# Minibinder variants against a CENP-V/GFA domain-containing protein

The target is a CENP-V/GFA domain-containing protein from leotiomyceta: MAHKSLKSTCHCGAITVIVPHQPEEINECQCTICRRYAAAWAYYKVNEIKFNMKEGAKLSQYVWGDKEKSFNFCENCGCICYWWPFEKKKADGSAADFGVNTRNMDPMEILHVNRKIENAWVFQPINNKTMAHEQDQAKY

The starting minibinder is: QQQPQQQPQEFVSEEEEEEDQVLINQGILQLLQRGKAKAAREIGEGRGYYTAAEIQARVAELLAQ

Predicted complex (target, then binder):
Amino acid sequence: MAHKSLKSTCHCGAITVIVPHQPEEINECQCTICRRYAAAWAYYKVNEIKFNMKEGAKLSQYVWGDKEKSFNFCENCGCICYWWPFEKKKADGSAADFGVNTRNMDPMEILHVNRKIENAWVFQPINNKTMAHEQDQAKY
Amino acid sequence: QQQPQQQPQEFVSEEEEEEDQVLINQGILQLLQRGKAKAAREIGEGRGYYTAAEIQARVAELLAQ
């Protein structure tokens, strides 16, 4: 069958991202900010998506940590929609990736997609001190 | 009759098209961050009709308003 585009829409419907195909993988990042959002990311290139928005739609952003990306949320309903890179190109010259929040997709469309837990040191025994890539800003 | 603003699509490199789409999508995001959803929709709907340079110029115009 031909590839089917998928929509990721905030709860109030104001902000939609349309991706060209189902995610290859869903990343449930457990780092301090992502677990607070309860987000589950899928990665696409910044050039391969389309935006669809209602009149009056507005995004706000939060920047933290290494400050290489913004976390974008709907100003009306607060849903975290995606993270967006400040650097538009990867080292090899290709378009950068962004992360769409798959929690804003129809769960029936992604039911079969493999899920990967990343940054899972919060699930490790408490005496494991290797959280090397996180900033000291958040202790839990 | 309208003169095409660019060479046929097969003459434009995939890398050049990719880079143009990156800039257009960045512009749409910037318009959304400023609450200019109607302007962002205009840019998104025009992506197939105009050259990337024309769309980028329009984005700059809209961001200045």

All structures and binding outcomes here are computed predictions, not measurements.

Mutant 1. Does Q26E make the binder stick better to the target? Prediction: No, modelled binding worsens, and the starting design remains the current lead. Binder Q26, on helix 1, hydrogen-bonds to target W84, whereas the mutant has no reliable placement. Glutamate can also accept a hydrogen bond, so the old contact does not explain the loss.

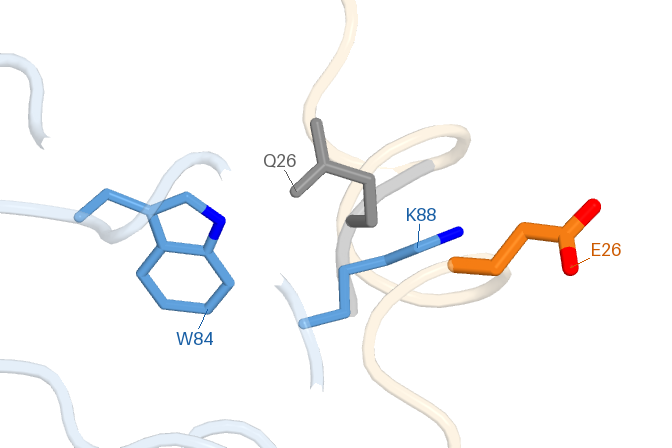
Q26E laid onto the earlier pose, with the old side chain gray, the new one orange, and target W84 and K88 blue. Only one of the repeated predictions is pictured each time, with dashes for its possible hydrogen bonds; the text follows the consensus of the predictions, so the two can differ.

Mutant 2. Is L29I an improvement or a regression over the current lead? Prediction: An improvement in computed binding, and L29I is carried forward. Leucine at this helix 1 position rests against target Y82 and W84; isoleucine keeps both and adds F51. Its earlier branch may fit this aromatic patch better. Elsewhere, binder L32 gains target A57, while binder E18 loses target A95 and binder L23 loses target K88.

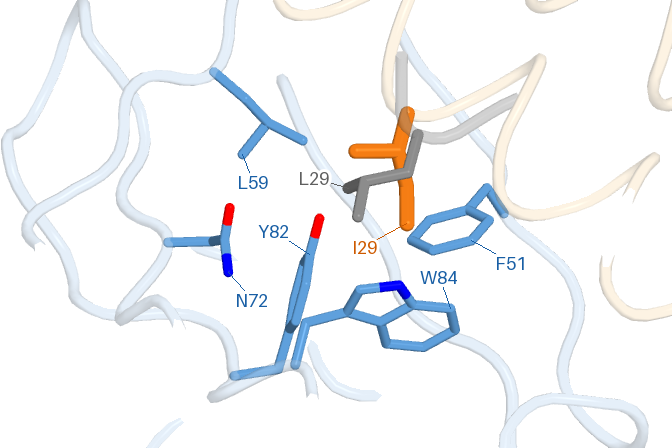
L29I among target F51, Y82 and W84.

Mutant 3. Do E19D, Q21L and R47G together strengthen, weaken or preserve binding? Prediction: They weaken it, by this estimate, and are dropped. On helix 1, the shorter D19 keeps the salt bridge to target K89 but loses the packing, and L21 only grazes target N47, where glutamine packed. Removing the binder's loop arginine costs a hydrogen bond to the backbone of target I49. Binder Q33 gains a hydrogen bond to target Q61, apparently too little compensation. No single change can be blamed.

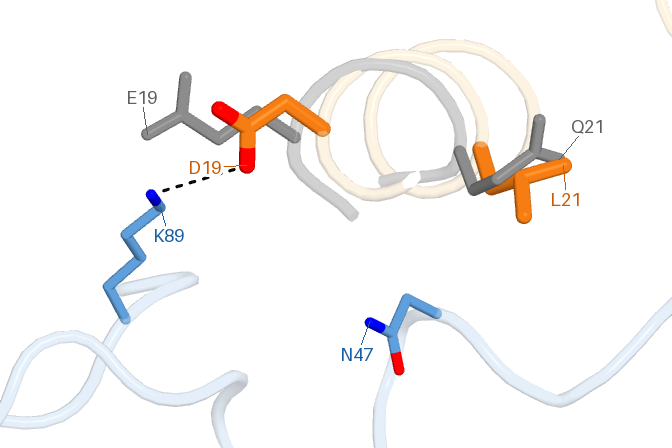
E19D and Q21L beside target K89 and N47.

Mutant 4. If G44E were the only difference from the current lead, would binding remain the same? Prediction: No, it is expected to fall sharply, so the lead stands. Binder G44, on helix 2, has no consistent target contact, and the mutant cannot be placed with confidence. The contacts leave this result unexplained.

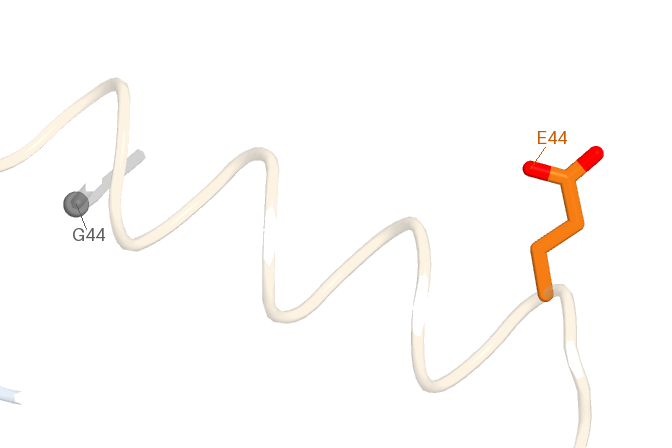
G44E laid onto the earlier pose, with no target residue near enough to draw.

Mutant 5. How does R41Q change binding to the target? Prediction: It severely erodes modelled binding and is set aside. Binder R41, on helix 2, lies against target M53 and hydrogen-bonds to its backbone. With glutamine, no convincing complex emerges. The shorter side chain may be unable to supply that packing and bond together.

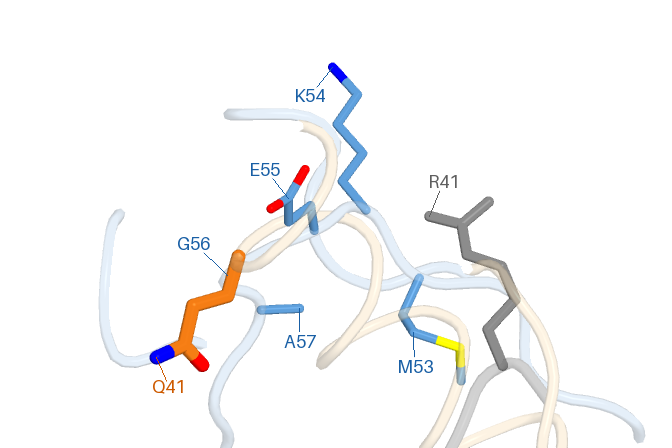
R41Q overlaid on the earlier pose, beside target residues M53 to A57.

Mutant 6. What is the call on A37L: keep, cut or indifferent? Prediction: Cut; computed binding is far worse. Binder A37, on helix 2, nestles against the target loop at E55, G56 and A57. Leucine leaves the binder's position uncertain, suggesting that this close approach has room for little more than a methyl group.

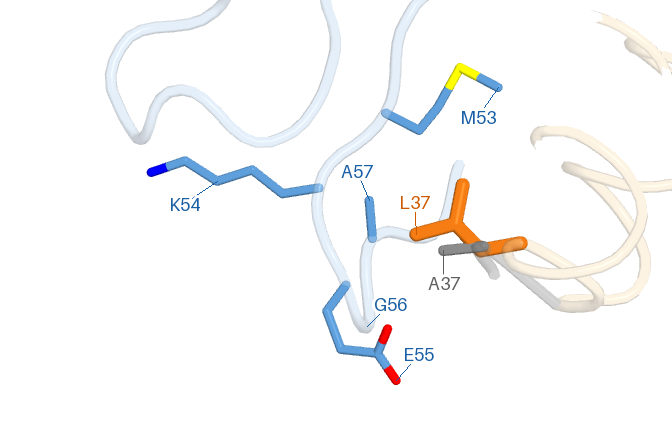
A37L beside target residues M53 to A57.

Mutant 7. Does E18F help the binder hold the target? Prediction: No, predicted binding worsens, and the change is dropped. Binder E18, on helix 1, touches target N47, while phenylalanine also reaches V46, K89 and A95. Binder R47 gains target K50, but binder E19 and V22 lose their packing with target K89 and V46, respectively. The ring may gain its contacts at its neighbours' expense.

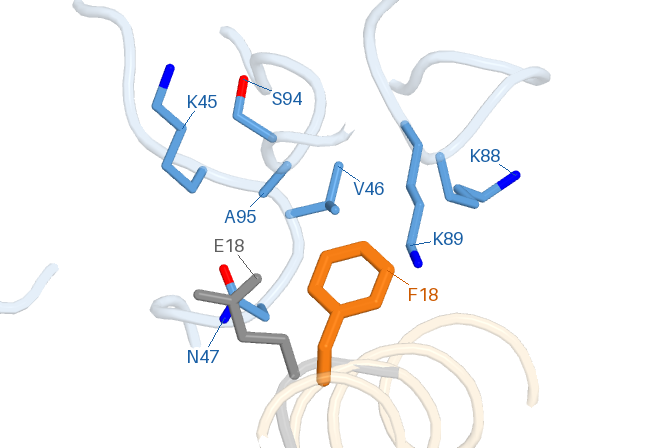
E18F among target V46, N47, K89 and A95.

Mutant 8. In terms of binding, is L32Y a step forward or back? Prediction: A large step back in the modelling, so leucine stays. Binder L32, on helix 1, fits among target I15, M53, A57 and L59, and shares a backbone hydrogen bond with L59. The mutant has no dependable pose. Tyrosine's rigid ring and polar hydroxyl probably suit this nonpolar pocket poorly.

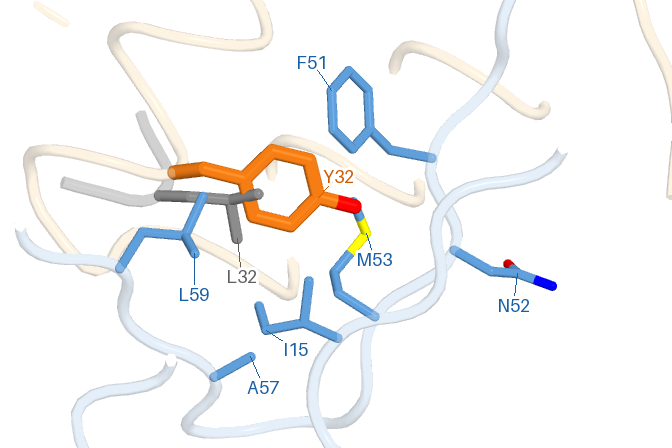
L32Y laid onto the earlier pose, among target I15, M53, A57 and L59.

Mutant 9. What is the best estimate for R41V: stronger, weaker or unchanged binding? Prediction: Weaker, by this estimate, and arginine stays. Valine still packs against target M53, but the hydrogen bond to its backbone disappears and the binder shifts. Together with R41Q, this suggests that nonpolar contact does part of the job, while arginine's long reach and donor groups complete it.

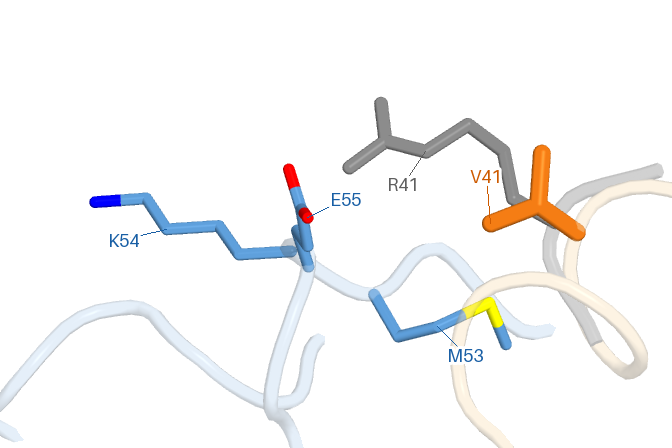
R41V next to target M53, K54 and E55.

Mutant 10. With G35Y as the only change, would binding stay the same? Prediction: No, it is expected to drop steeply, and glycine is retained. Binder G35 sits in the loop after helix 1, just brushing target A57 and K58. The mutant cannot be reliably positioned. Such light contacts explain little, but the turn may need glycine's small size or backbone freedom.

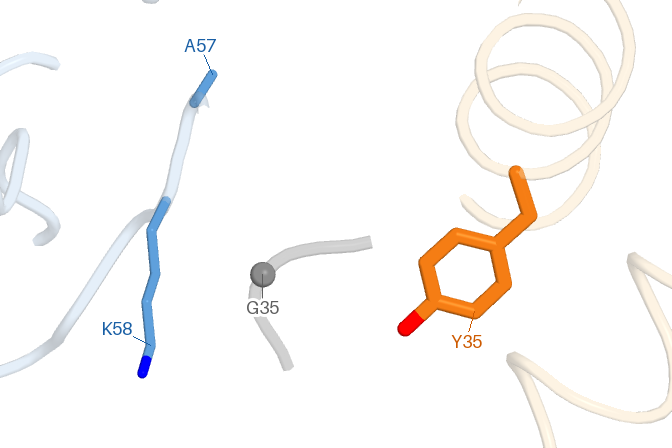
G35Y overlaid on the earlier pose, near target A57 and K58.

Mutant 11. What does Q26I do to binding? Prediction: It boosts computed binding and joins L29I in the current lead. Glutamine's hydrogen bond to target W84 gives way to packing against W84 and K88, while binder N25 loses its contact with that tryptophan. Covering the indole ring and the lysine's hydrocarbon stem plausibly outweighs the lost bond.

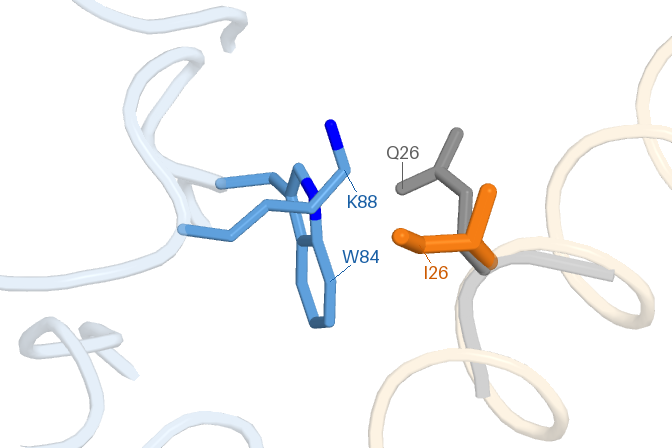
Q26I beside target W84 and K88.

Mutant 12. Keep, cut or indifferent for E18L, V22W and I28L together? Prediction: Cut; modelled binding is much worse. In the lead's helix 1, E18 touches target N47, V22 sits among target V46, N47 and K88, and I28 meets target F51. No trustworthy arrangement is found for the mutant. Tryptophan could crowd the space that valine fills, but the effects cannot be separated.

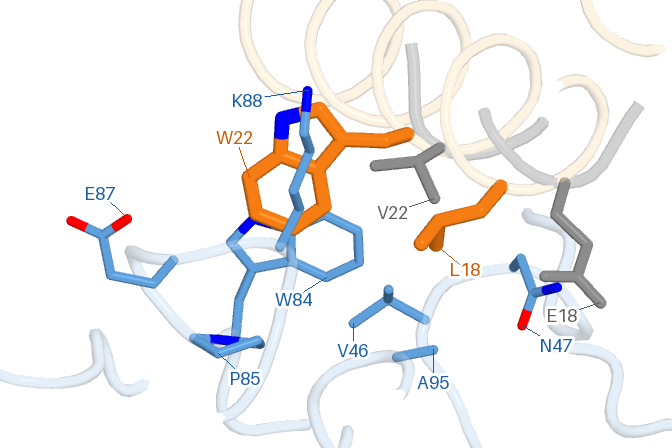
V22W and E18L near target V46, N47, W84 and K88.

Mutant 13. Does A37F make the binder stick better? Prediction: No, predicted binding is far worse, and alanine stays. In the current lead, binder A37 lies against target E55 and A57. Phenylalanine, like leucine, yields no credible pose, strengthening the inference that there is little room beside this loop.

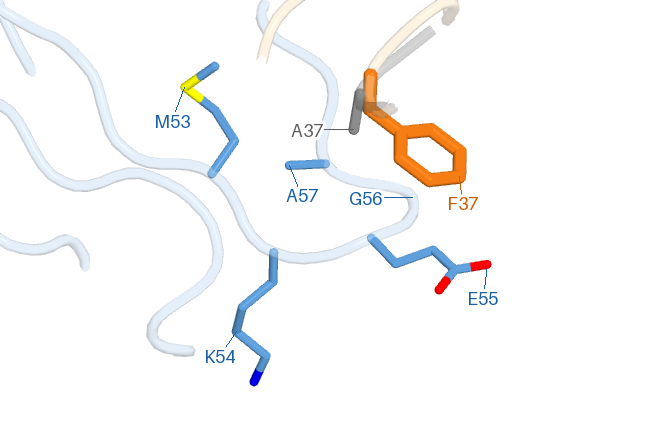
A37F beside target residues M53 to A57.

Mutant 14. Is L32S an improvement or a regression? Prediction: A large regression in computed binding, so the lead is unchanged. Serine is too small and polar to reproduce leucine's packing against target I15, M53, A57 and L59, and the binder's placement becomes doubtful. Read alongside L32Y, this points to a pocket that prefers a medium-sized aliphatic side chain.

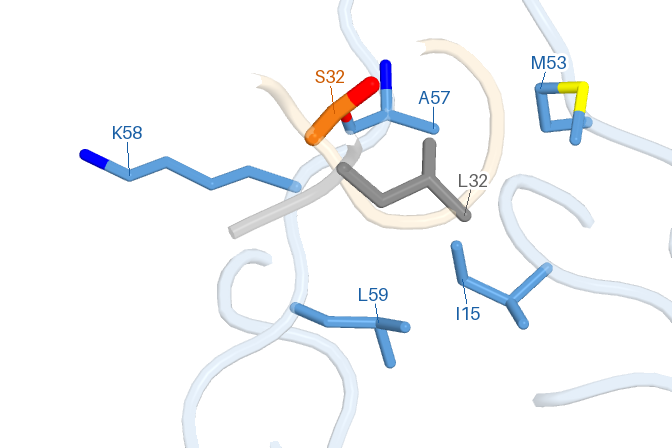
L32S laid onto the earlier pose, among target I15, M53, A57 and L59.

Mutant 15. Does N25F strengthen, weaken or preserve binding? Prediction: It greatly weakens it, by this estimate, and is discarded. Binder N25, on helix 1, hydrogen-bonds to the backbone of target V46 and I49 and touches F51. The mutant finds no secure pose, probably because a bulky ring cannot satisfy the backbone groups that the small amide serves.

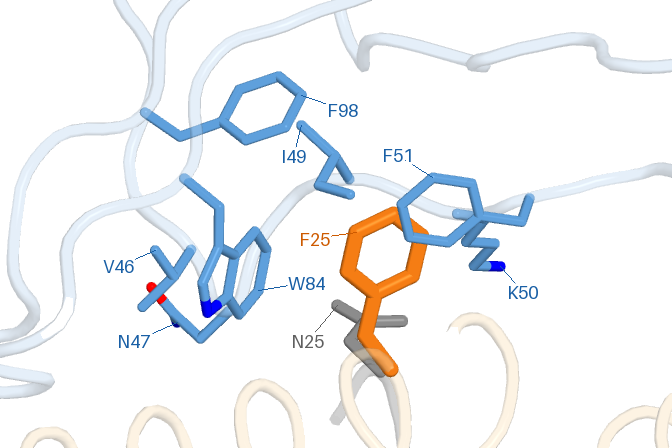
N25F overlaid on the earlier pose, near target V46, I49, F51 and W84.

Mutant 16. If E18I, I26E and G44E were the only differences from the current lead, would binding remain the same? Prediction: No, it is expected to rise substantially, and all three are carried forward. Binder I18 keeps the contact with target N47. Binder E26 still packs against target W84 and K88, adding a hydrogen bond to the first and a salt bridge to the second. Where glycine had no steady partner, binder E44 lies against target K50 and F51 and hydrogen-bonds to the F51 backbone. Binder N25 trades packing with target F51 for I49, and binder L32 trades target I15 and A57 for F51. Glutamate at 26 or 44 lowers predicted binding in mutants 1 and 4, so these residues seem to depend on the surrounding sequence, and no one change earns the credit.

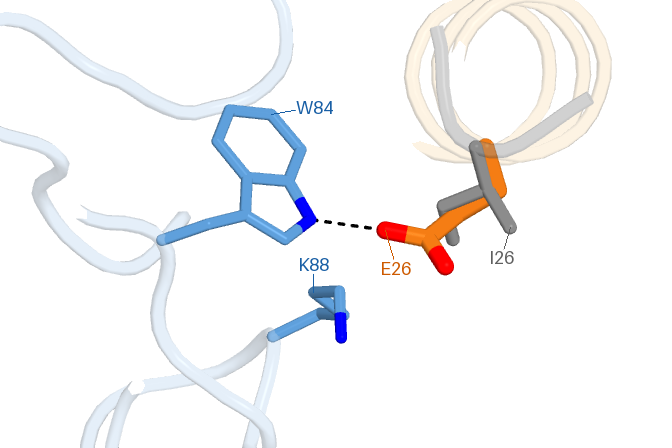
I26E beside target W84 and K88.

Mutant 17. How does Q56R affect binding? Prediction: It leaves modelled binding about as it is and is not adopted. Neither glutamine nor arginine at this helix 3 position makes lasting contact with the target, which probably explains why the added charge matters so little.

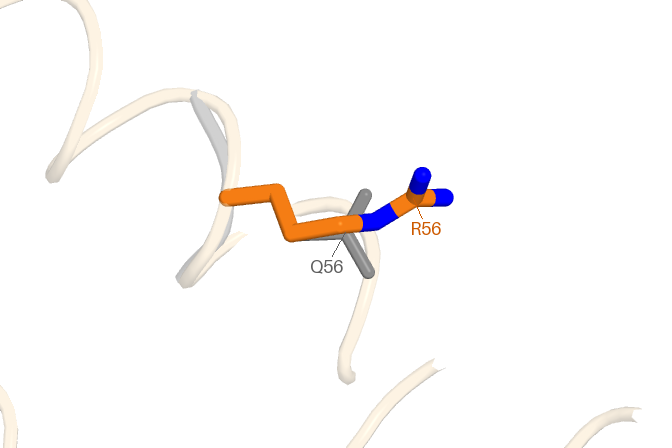
Q56R, with no target residue near enough to draw.

Mutant 18. What is the call on V22I: keep, cut or indifferent? Prediction: Indifferent; computed binding is about flat, so valine stays. Both side chains meet target V46, N47 and K88. The extra carbon appears to fit without reaching a new partner.

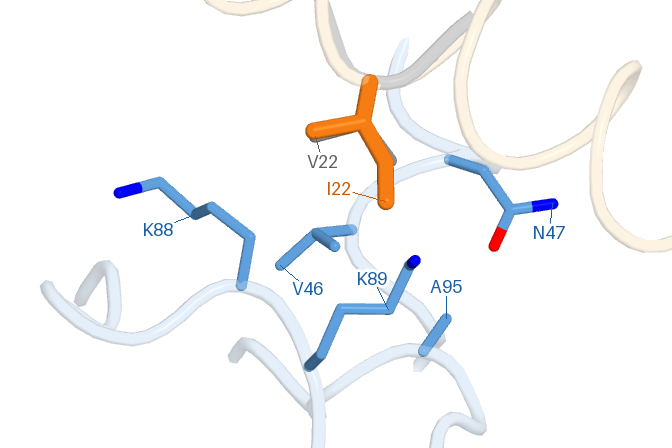
V22I among target V46, N47 and K88.

Mutant 19. Do I18N, I28W and A37D together make the binder stick better? Prediction: No, predicted binding is far worse, and the lead stands. Binder I18 rests against target N47, binder I28 against target F51, and binder A37 against target G56 and A57. The mutant has no reliable placement. A larger, charged residue at 37 may crowd the loop, but either other change could also be responsible.

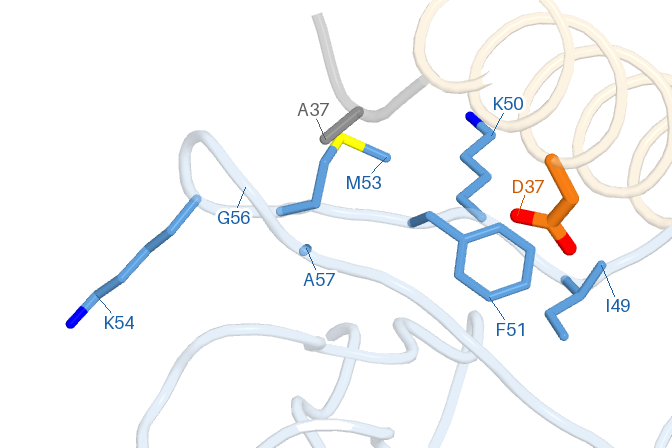
A37D laid onto the earlier pose, near target M53, G56 and A57.

The best design overall is mutant 16, which differs from the start by E18I, Q26E, L29I and G44E. It has a confidently modelled interface and far better predicted binding than the start. Its sequence is: QQQPQQQPQEFVSEEEEIEDQVLINEGIIQLLQRGKAKAAREIEEGRGYYTAAEIQARVAELLAQ

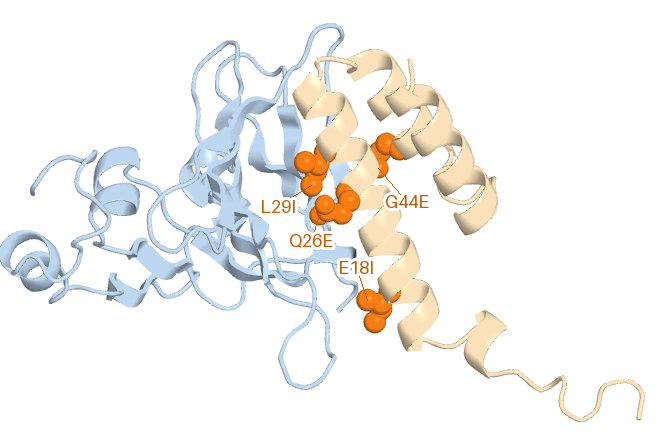
The final complex, with the target pale blue, the binder pale orange, and side chains that differ from the start as orange spheres.

On the binder's helix 1, the predictions favor aliphatic side chains of moderate size: I29 against target F51, Y82 and W84, L32 against target F51, M53 and L59, and valine or isoleucine at 22. Binder I28 also covers target F51, though its contribution is never isolated. Polar residues complete this face, with binder N25 bonding to the target backbone and binder E19 pairing with target K89.

On helix 2, they favor a small alanine at 37 and an arginine at 41 that reaches target N52 and M53. Glutamates at binder positions 26 and 44 are favored in combination with I18 and I29, although each is unfavorable when introduced singly.

The predictions argue against bulk at binder position 37, aromatic rings at 18, 25, 32 and 35, serine at 32, and shorter replacements for R41. They favor a close fit and hydrogen bonds to the target's backbone over simply adding larger side chains.